Designing a nanobody against CutA

The site on the divalent-cation tolerance protein CutA posed a mixed chemical problem. Acidic and basic side chains lay among aromatic rings, nonpolar patches and exposed loop backbone. A binder covering such a surface has to bury the nonpolar parts while replacing the hydrogen bonds that the polar groups would otherwise make with water.

Target sequence: MLSSYVVILTTTPSRDVSLKIARELVERKLVACVNIIPGVYSVYTWKGKVEEAQEELLIMKTKRELIKEVIKLVKELHPYEVPEIISLNISEGYEEYLKWIDEVVTIRR

Starting nanobody sequence: EVQLVESGGGLVKPGGSLRLSCAASGFTMSKSFNFWFRQAPGKEREFVSAIYRRRITNYADSVKGRFTISRDNAKNSLYLQMNSLRAEDTAVYYCVTWLGKFRSVDEYWGQGTLVTVSS

Folding the sequences together gives this model.
Amino acid sequence: MLSSYVVILTTTPSRDVSLKIARELVERKLVACVNIIPGVYSVYTWKGKVEEAQEELLIMKTKRELIKEVIKLVKELHPYEVPEIISLNISEGYEEYLKWIDEVVTIRR
Amino acid sequence: EVQLVESGGGLVKPGGSLRLSCAASGFTMSKSFNFWFRQAPGKEREFVSAIYRRRITNYADSVKGRFTISRDNAKNSLYLQMNSLRAEDTAVYYCVTWLGKFRSVDEYWGQGTLVTVSS
């Protein structure tokens, strides 16, 4: 079953960028929580070549209605030219945790 | 070639004002992250202020309310308005740019401009 809750993922080049993004999102009540996971090794294609990078993964928990606003703010704070920002639906979860997301985020404006 | 050239430093008395400028060439400054850093003699470089792609700005606590960062996109230039200067603001001030690539960031520094706040 699809819920109104989502996880949004982005990768960053450093802890400083990760913290700036995470703090701005939480302070503006656009997400309830951000996990910052270091030690991400990324393999990707760029200009016809396979390249590699060491990154951090941010896992953001919020509501579907806020996805566009989250993407907008992350793009402003993200130093990459074309940053990875994708959402995944939360099909179900622990009810009390999901209700907490509703309590801490603010939809609109 | 990316270049950052600071200007506007000088000698000023405590309580005075200066406006630093940084002219950028080789890239579009509004599509990058721009910073001011400073380094006092015998000390490590420290963050002063940042301006991101749009309106988000950030300031070190020591300069909040006294310094204002701005960018003139038509002139491809970054500015730092410094008011109510204090002796502890004496430092070489650097213009710094983060220019994003696909999954990496190139960091560029200007040559610096000296600000001396002295009676």
């Amino acid at each position: 079953m699809l819920s109104s809750y989502v996880v949004i993922l982005t990768t960053t080049p450093s802890r400083d960028v990760s913290l700036k993004i995470a703090r701005e999102l939480v302070e503006r009540k656009l997400v309830a929580c951000v996990n910052i996971i270091p030690g991400v090794y990324s393999v990707y294609t760029w200009k016809g070549k396979v390249e590699e990078a060491q990154e951090e993964l941010l896992i953001m928990k919020t509501k579907r209605e806020l996805i566009k606003e989250v993407i907008k703010l992350v793009k402003e704070l993200h130093p990459y030219e074309v940053p990875e920002i994708i959402s995944l639906n939360i099909s179900e979860g622990y009810e009390e945790y999901l209700k907490w997301i509703d309590e801490v985020v603010t939809i609109r404006r | 070639e990316v270049q950052l050239v600071e200007s506007g430093g000088g000698l000023v008395k405590p309580g005075g004002s200066l406006r630093l400028s940084c002219a950028a060439s080789g890239f579009t400054m509004s599509k990058s992250f721009n910073f001011w850093f400073r380094q006092a003699p015998g000390k490590e470089r420290e963050f002063v202020s940042a301006i991101y792609r749009r309106r988000i700005t950030n300031y070190a606590d020591s300069v909040k309310g006294r310094f204002t960062i701005s960018r003139d996109n038509a002139k491809n230039s970054l500015y730092l308005q410094m008011n109510s200067l204090r002796a502890e603001d004496t430092a070489v001030y650097y213009c710094v740019t983060w220019l994003g690539k696909f999954r990496s960031v190139d960091e560029y520094w200007g040559q610096g401009t000296l600000v001396t706040v002295s009676s």

Every gain, loss and neutral effect described here was a computational estimate, and the structures were likewise computed rather than measured. Residues are numbered sequentially along each chain, without an antibody numbering scheme.

At the start, the binder's CDR1 and CDR2 loops met the target around K20 and the stretch from K75 to Y80. CDR3 lay against target P79 through V82 and reached Y44, W46 and E55. Each variant was made from, and compared with, the best design so far, called the working design.

The first swap was F33→I in CDR1, where the phenylalanine rested against target L77, H78 and P79. With it present, the binder's hold on the target was predicted to stay about the same. Isoleucine reached only P79, but new contacts appeared elsewhere, including hydrogen bonds from binder R54 to target E76 and from binder N58 to target K20. These may have offset the lost packing. The working design kept F33.

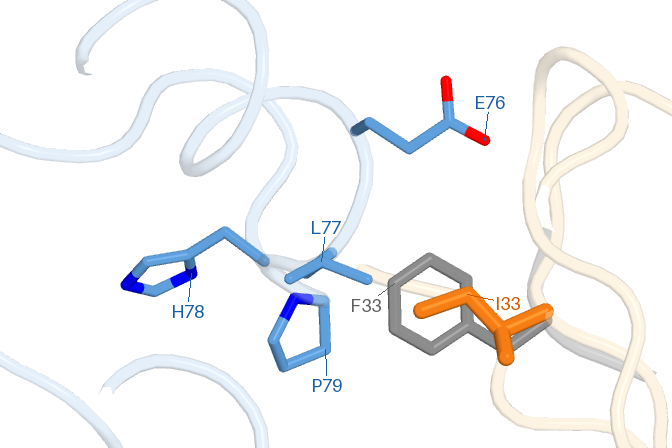
F33→I beside target L77, H78 and P79, with the old side chain gray, the new one orange and target residues blue. Each close-up shows one of several predicted models, with close polar atoms joined by dashes; the text goes by what most predictions agree on, which may be fewer bonds.

Next came R103→H in CDR3. The arginine formed salt bridges with target E55 and E84, hydrogen-bonded to T11, and lay against Y44 and Y80. Predicted affinity after the swap was reduced. Histidine still touched Y44 and hydrogen-bonded to E55, but the salt bridges and the T11 bond were gone. A shorter, mostly neutral side chain probably suited this acidic spot less well, and R103 stayed.

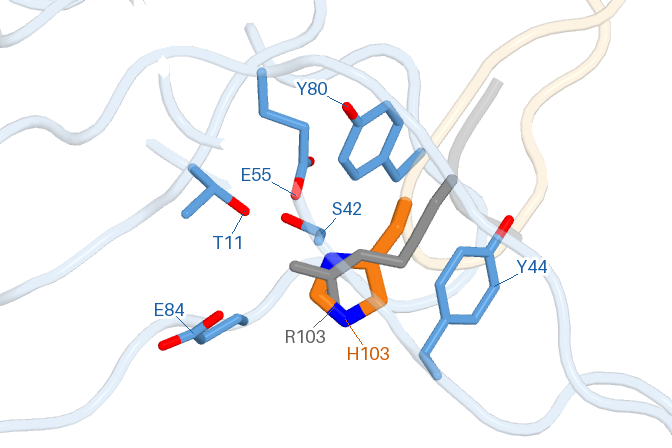
R103→H among target T11, Y44, E55, Y80 and E84.

Another variant paired I56→L in CDR2 with G100→P in CDR3. The isoleucine sat against target E76 and L77, while the glycine only grazed P79 and E81. This variant's affinity was estimated to be lower than that of the working design. Leucine kept the same partners, and proline settled against Y80 and E81, so the contacts did not explain the decline. Proline may have constrained the loop, but the swaps could not be judged separately here. Neither was kept.

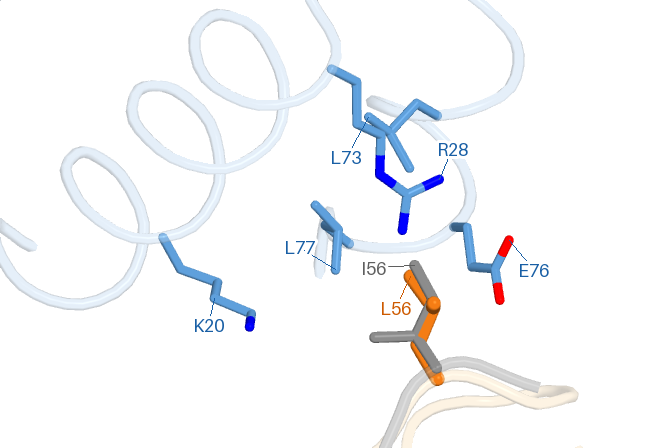
I56→L near target L73, E76 and L77.

R53→K in CDR2 was then combined with S104→I in CDR3. The arginine hydrogen-bonded to the target backbone at K75, H78, P79 and Y80, and the serine lightly brushed Y80. With both swaps present, the binder's hold was predicted to tighten. Lysine kept the bonds to H78 and Y80 and leaned on E76, which also gained a backbone hydrogen bond with binder R54. Isoleucine made only glancing contact with target Y44, E51 and Y80. CDR2 may have seated better, though this variant alone could credit neither swap. Both entered the working design.

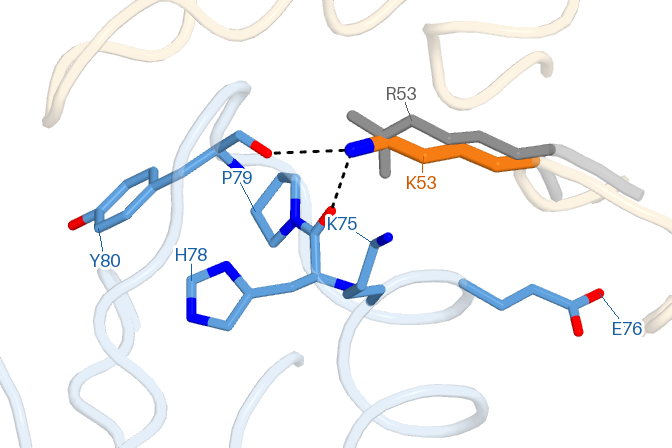
R53→K beside target K75, E76, H78, P79 and Y80.

R54→E reversed a charge in CDR2, where the arginine touched target E76 and lay near the similarly positive K72. Computed affinity after the swap was essentially unchanged. Glutamate preserved the packing and backbone hydrogen bond with E76 and removed the like-charge pairing with K72, which suggested that this repulsion had cost little. The swap was not adopted.

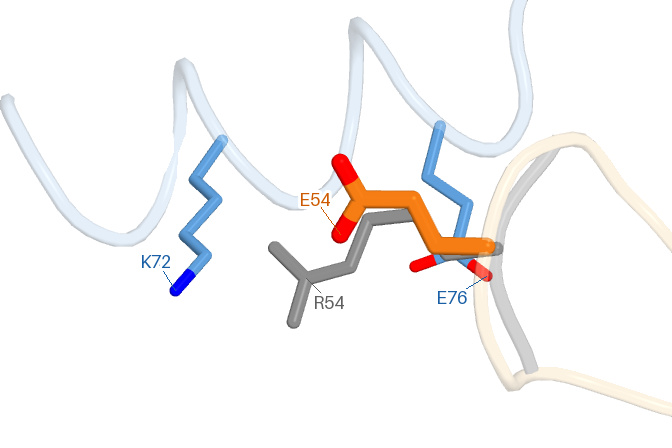
R54→E with target K72 and E76.

R54→Y put an aromatic ring in place of that same arginine beside target K72 and E76. The variant's affinity was estimated to be close to that of the working design. Tyrosine also kept the packing and backbone bond with E76. With positive, negative and aromatic residues faring alike, side-chain identity seemed to matter little here. R54 remained.

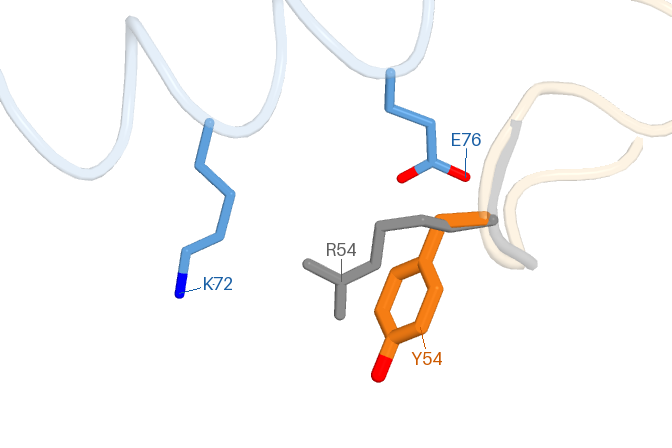
R54→Y with target K72 and E76.

R54→E then returned alongside R103→Y, replacing both the arginine beside target E76 and the one that engaged T11, E55 and E84. With this pair present, the binder's hold was predicted to loosen greatly. Tyrosine lay against Y44 and E55 without salt bridges, and binder F102 lost contact with target Y44. Binder E54 kept its contacts but now sat close to the negative charge of E76. Since R54→E alone had been neutral, losing R103 was the likelier cause. Both swaps were dropped.

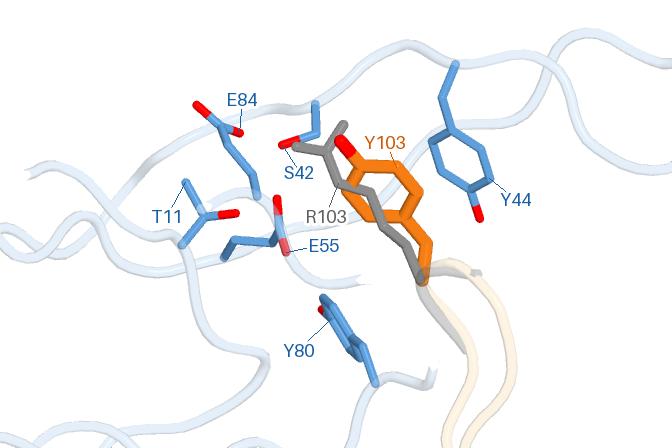
R103→Y among target T11, Y44, E55, Y80 and E84.

K53→R restored the original residue while leaving binder I104 in place. The lysine had touched target E76 and bonded to the backbone of H78 and Y80. Modelled affinity after this reversal was reduced. Arginine regained its bonds to K75 and P79 but gave up the packing on E76. This isolated a benefit of lysine in the working design, and suggested that fit against E76 mattered more than additional hydrogen bonds. K53 was retained.

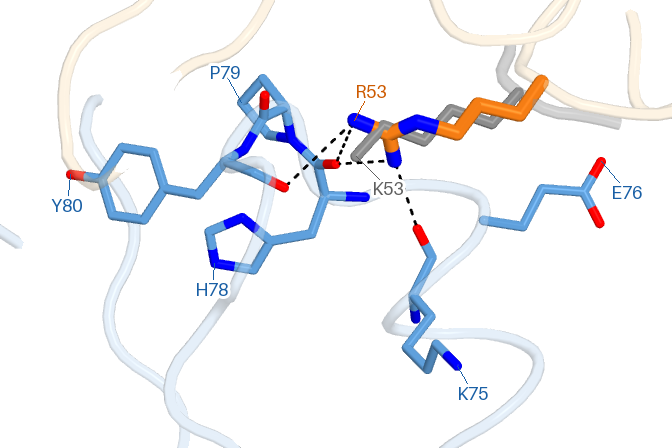
K53→R beside target K75, E76, H78, P79 and Y80.

V105→L lengthened a CDR3 side chain that nestled against target P79 and Y80. This variant's affinity was estimated to be far lower than that of the working design. Leucine touched only P79. Binder R103 lost its salt bridge to target E84, and the backbone bond with target E81 shifted from binder K101 to F102. The longer, differently branched side chain probably displaced the loop, and valine stayed.

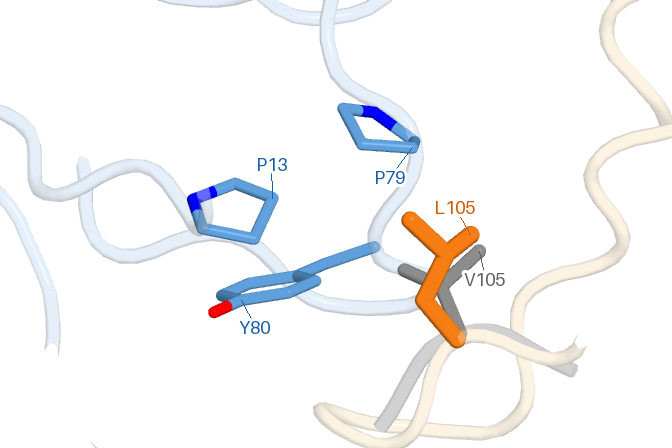
V105→L near target P13, P79 and Y80.

F102→G removed a CDR3 ring that lay against target Y44, W46 and V82. With glycine there, the binder's hold was predicted to tighten. Glycine itself scarcely met the target, but backbone hydrogen bonds formed between binder G100 and target P79 and between binder R103 and target Y44, while that between binder K101 and target E81 disappeared. Less bulk and more backbone freedom may have let the loop settle in a way that outweighed the lost aromatic packing. G102 joined the working design.

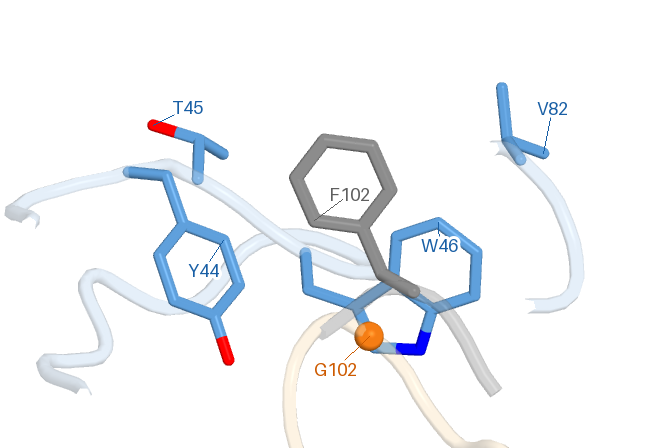
F102→G beside target Y44, W46 and V82.

R103→S shortened the side chain that now touched target Y44 and Y80, bonded to T11 and paired with E55 and E84. Predicted affinity after the swap was sharply reduced. No reliable bound structure emerged, so new contacts could not be assigned. Like histidine and tyrosine, serine presumably lacked the combination of reach and positive charge suited to these glutamates. Arginine was kept.

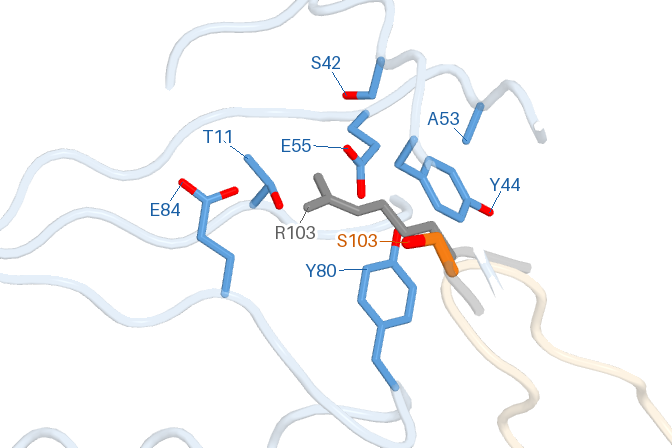
R103→S with target T11, Y44, E55, Y80 and E84.

G100→P was next made alone, at a glycine whose backbone now hydrogen-bonded to that of target P79. The variant's affinity was estimated to be far below that of the working design. Proline pressed against Y80 and E81, but the P79 bond vanished, and binder K53 lost its contacts with target E76. Proline has no amide hydrogen to donate and restricts backbone shape. That restriction could also account for the earlier proline variant, made before the P79 bond existed. G100 stayed.

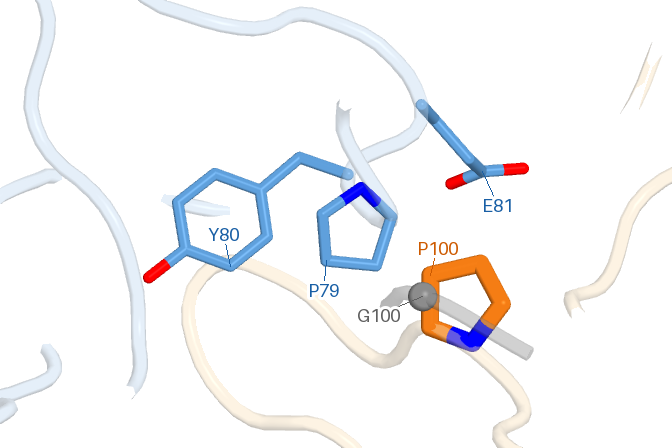
G100→P beside target P79, Y80 and E81.

I56→R introduced a charge where the binder's isoleucine lay against target E76 and L77 and made a backbone hydrogen bond to E76. With this swap present, the binder's hold was expected to loosen greatly. Arginine gained a salt bridge with E76, but it lost L77 and approached the positive target R28. Binder K53 also came away from target E76 and P79. The salt bridge apparently could not repay the repulsion and lost packing, and I56 remained.

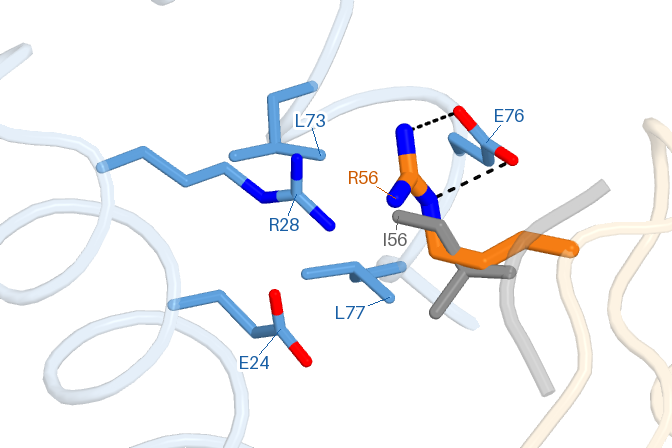
I56→R among target R28, E76 and L77.

V105→A trimmed the binder's valine, which by now contacted target P13, P79 and Y80. Computed affinity after the swap was greatly reduced. The binder could not be placed with confidence, leaving no contacts to interpret. Taken with the leucine result, this suggested a closely fitted space that alanine underfilled and leucine could not match in shape. Valine was retained.

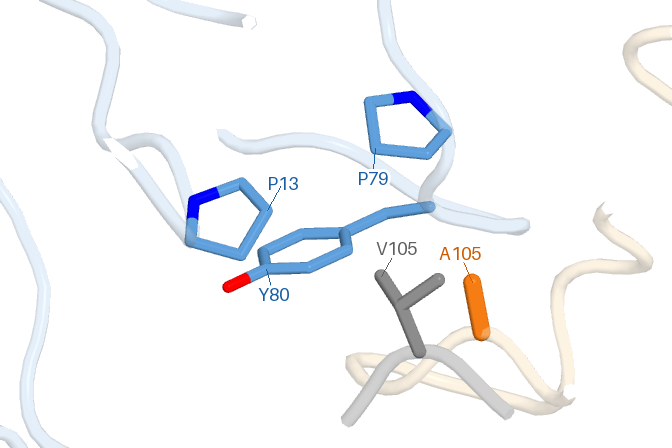
V105→A near target P13, P79 and Y80.

F33→Y added a hydroxyl to the CDR1 ring resting on target L77, H78 and P79. This variant's affinity was estimated to be much lower than that of the working design. Its bound arrangement was too uncertain to show why. Isoleucine had been tolerated in the starting design, so the trouble may have been crowding or burial of a polar group without a partner. F33 stayed.

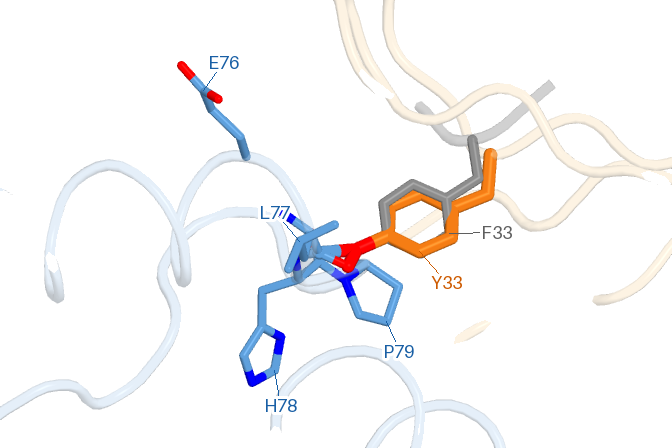
F33→Y beside target L77, H78 and P79.

N58→D placed a negative charge in CDR2, where the asparagine only skimmed target K20. With aspartate present, the binder's hold was predicted to tighten. It formed a salt bridge with K20, although it also lay near the negative E24. Binder G102 gained backbone hydrogen bonding with target E81, while binder R103 lost its hydrogen bonds to target T11 and Y44, and binder K53 left target P79. The new charge pair plausibly helped outweigh those costs, and D58 was carried forward.

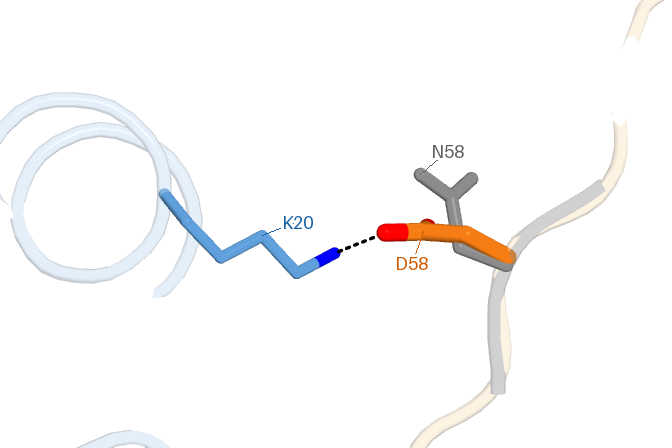
N58→D with target K20.

That variant was the best overall, with a predicted affinity far above that of the start and a confidently modelled interface. It carried R53→K, N58→D, F102→G and S104→I.

Final nanobody sequence: EVQLVESGGGLVKPGGSLRLSCAASGFTMSKSFNFWFRQAPGKEREFVSAIYKRRITDYADSVKGRFTISRDNAKNSLYLQMNSLRAEDTAVYYCVTWLGKGRIVDEYWGQGTLVTVSS

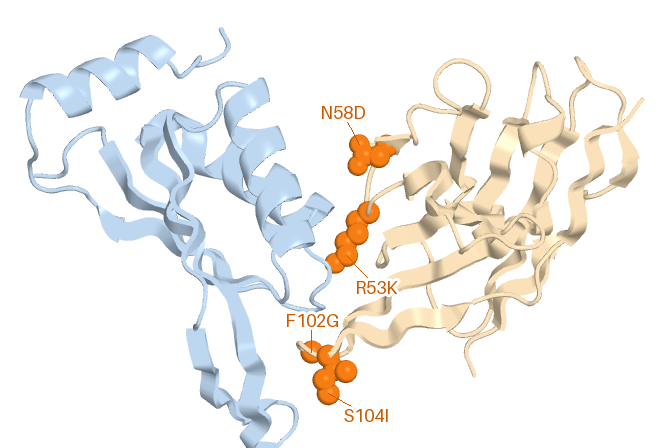
The final complex, with the target pale blue, the binder pale orange and side chains that differ from the start shown as orange spheres.

Taken together, the predictions favored a binder that followed the target's backbone from E76 to E81 and made charge pairs on either side. Arginine was preferred at binder position 103, facing target E55 between Y44 and Y80, and aspartate at 58, facing target K20. Lysine suited position 53 better than arginine. Nonpolar residues at binder positions 33, 56 and 105 covered target L77, P79 and Y80, with valine the preferred size at 105. Glycines at 100 and 102 appeared to let CDR3 bond through its backbone. Position 54 tolerated varied chemistry, and the contribution of binder I104 was never isolated.

The predictions argued against replacing binder R103, stiffening position 100 with proline, resizing V105, adding a hydroxyl to F33, or putting a positive side chain at 56 near target R28. They also favored giving up the ring at 102, a reminder to judge each contact by its effect on the whole loop.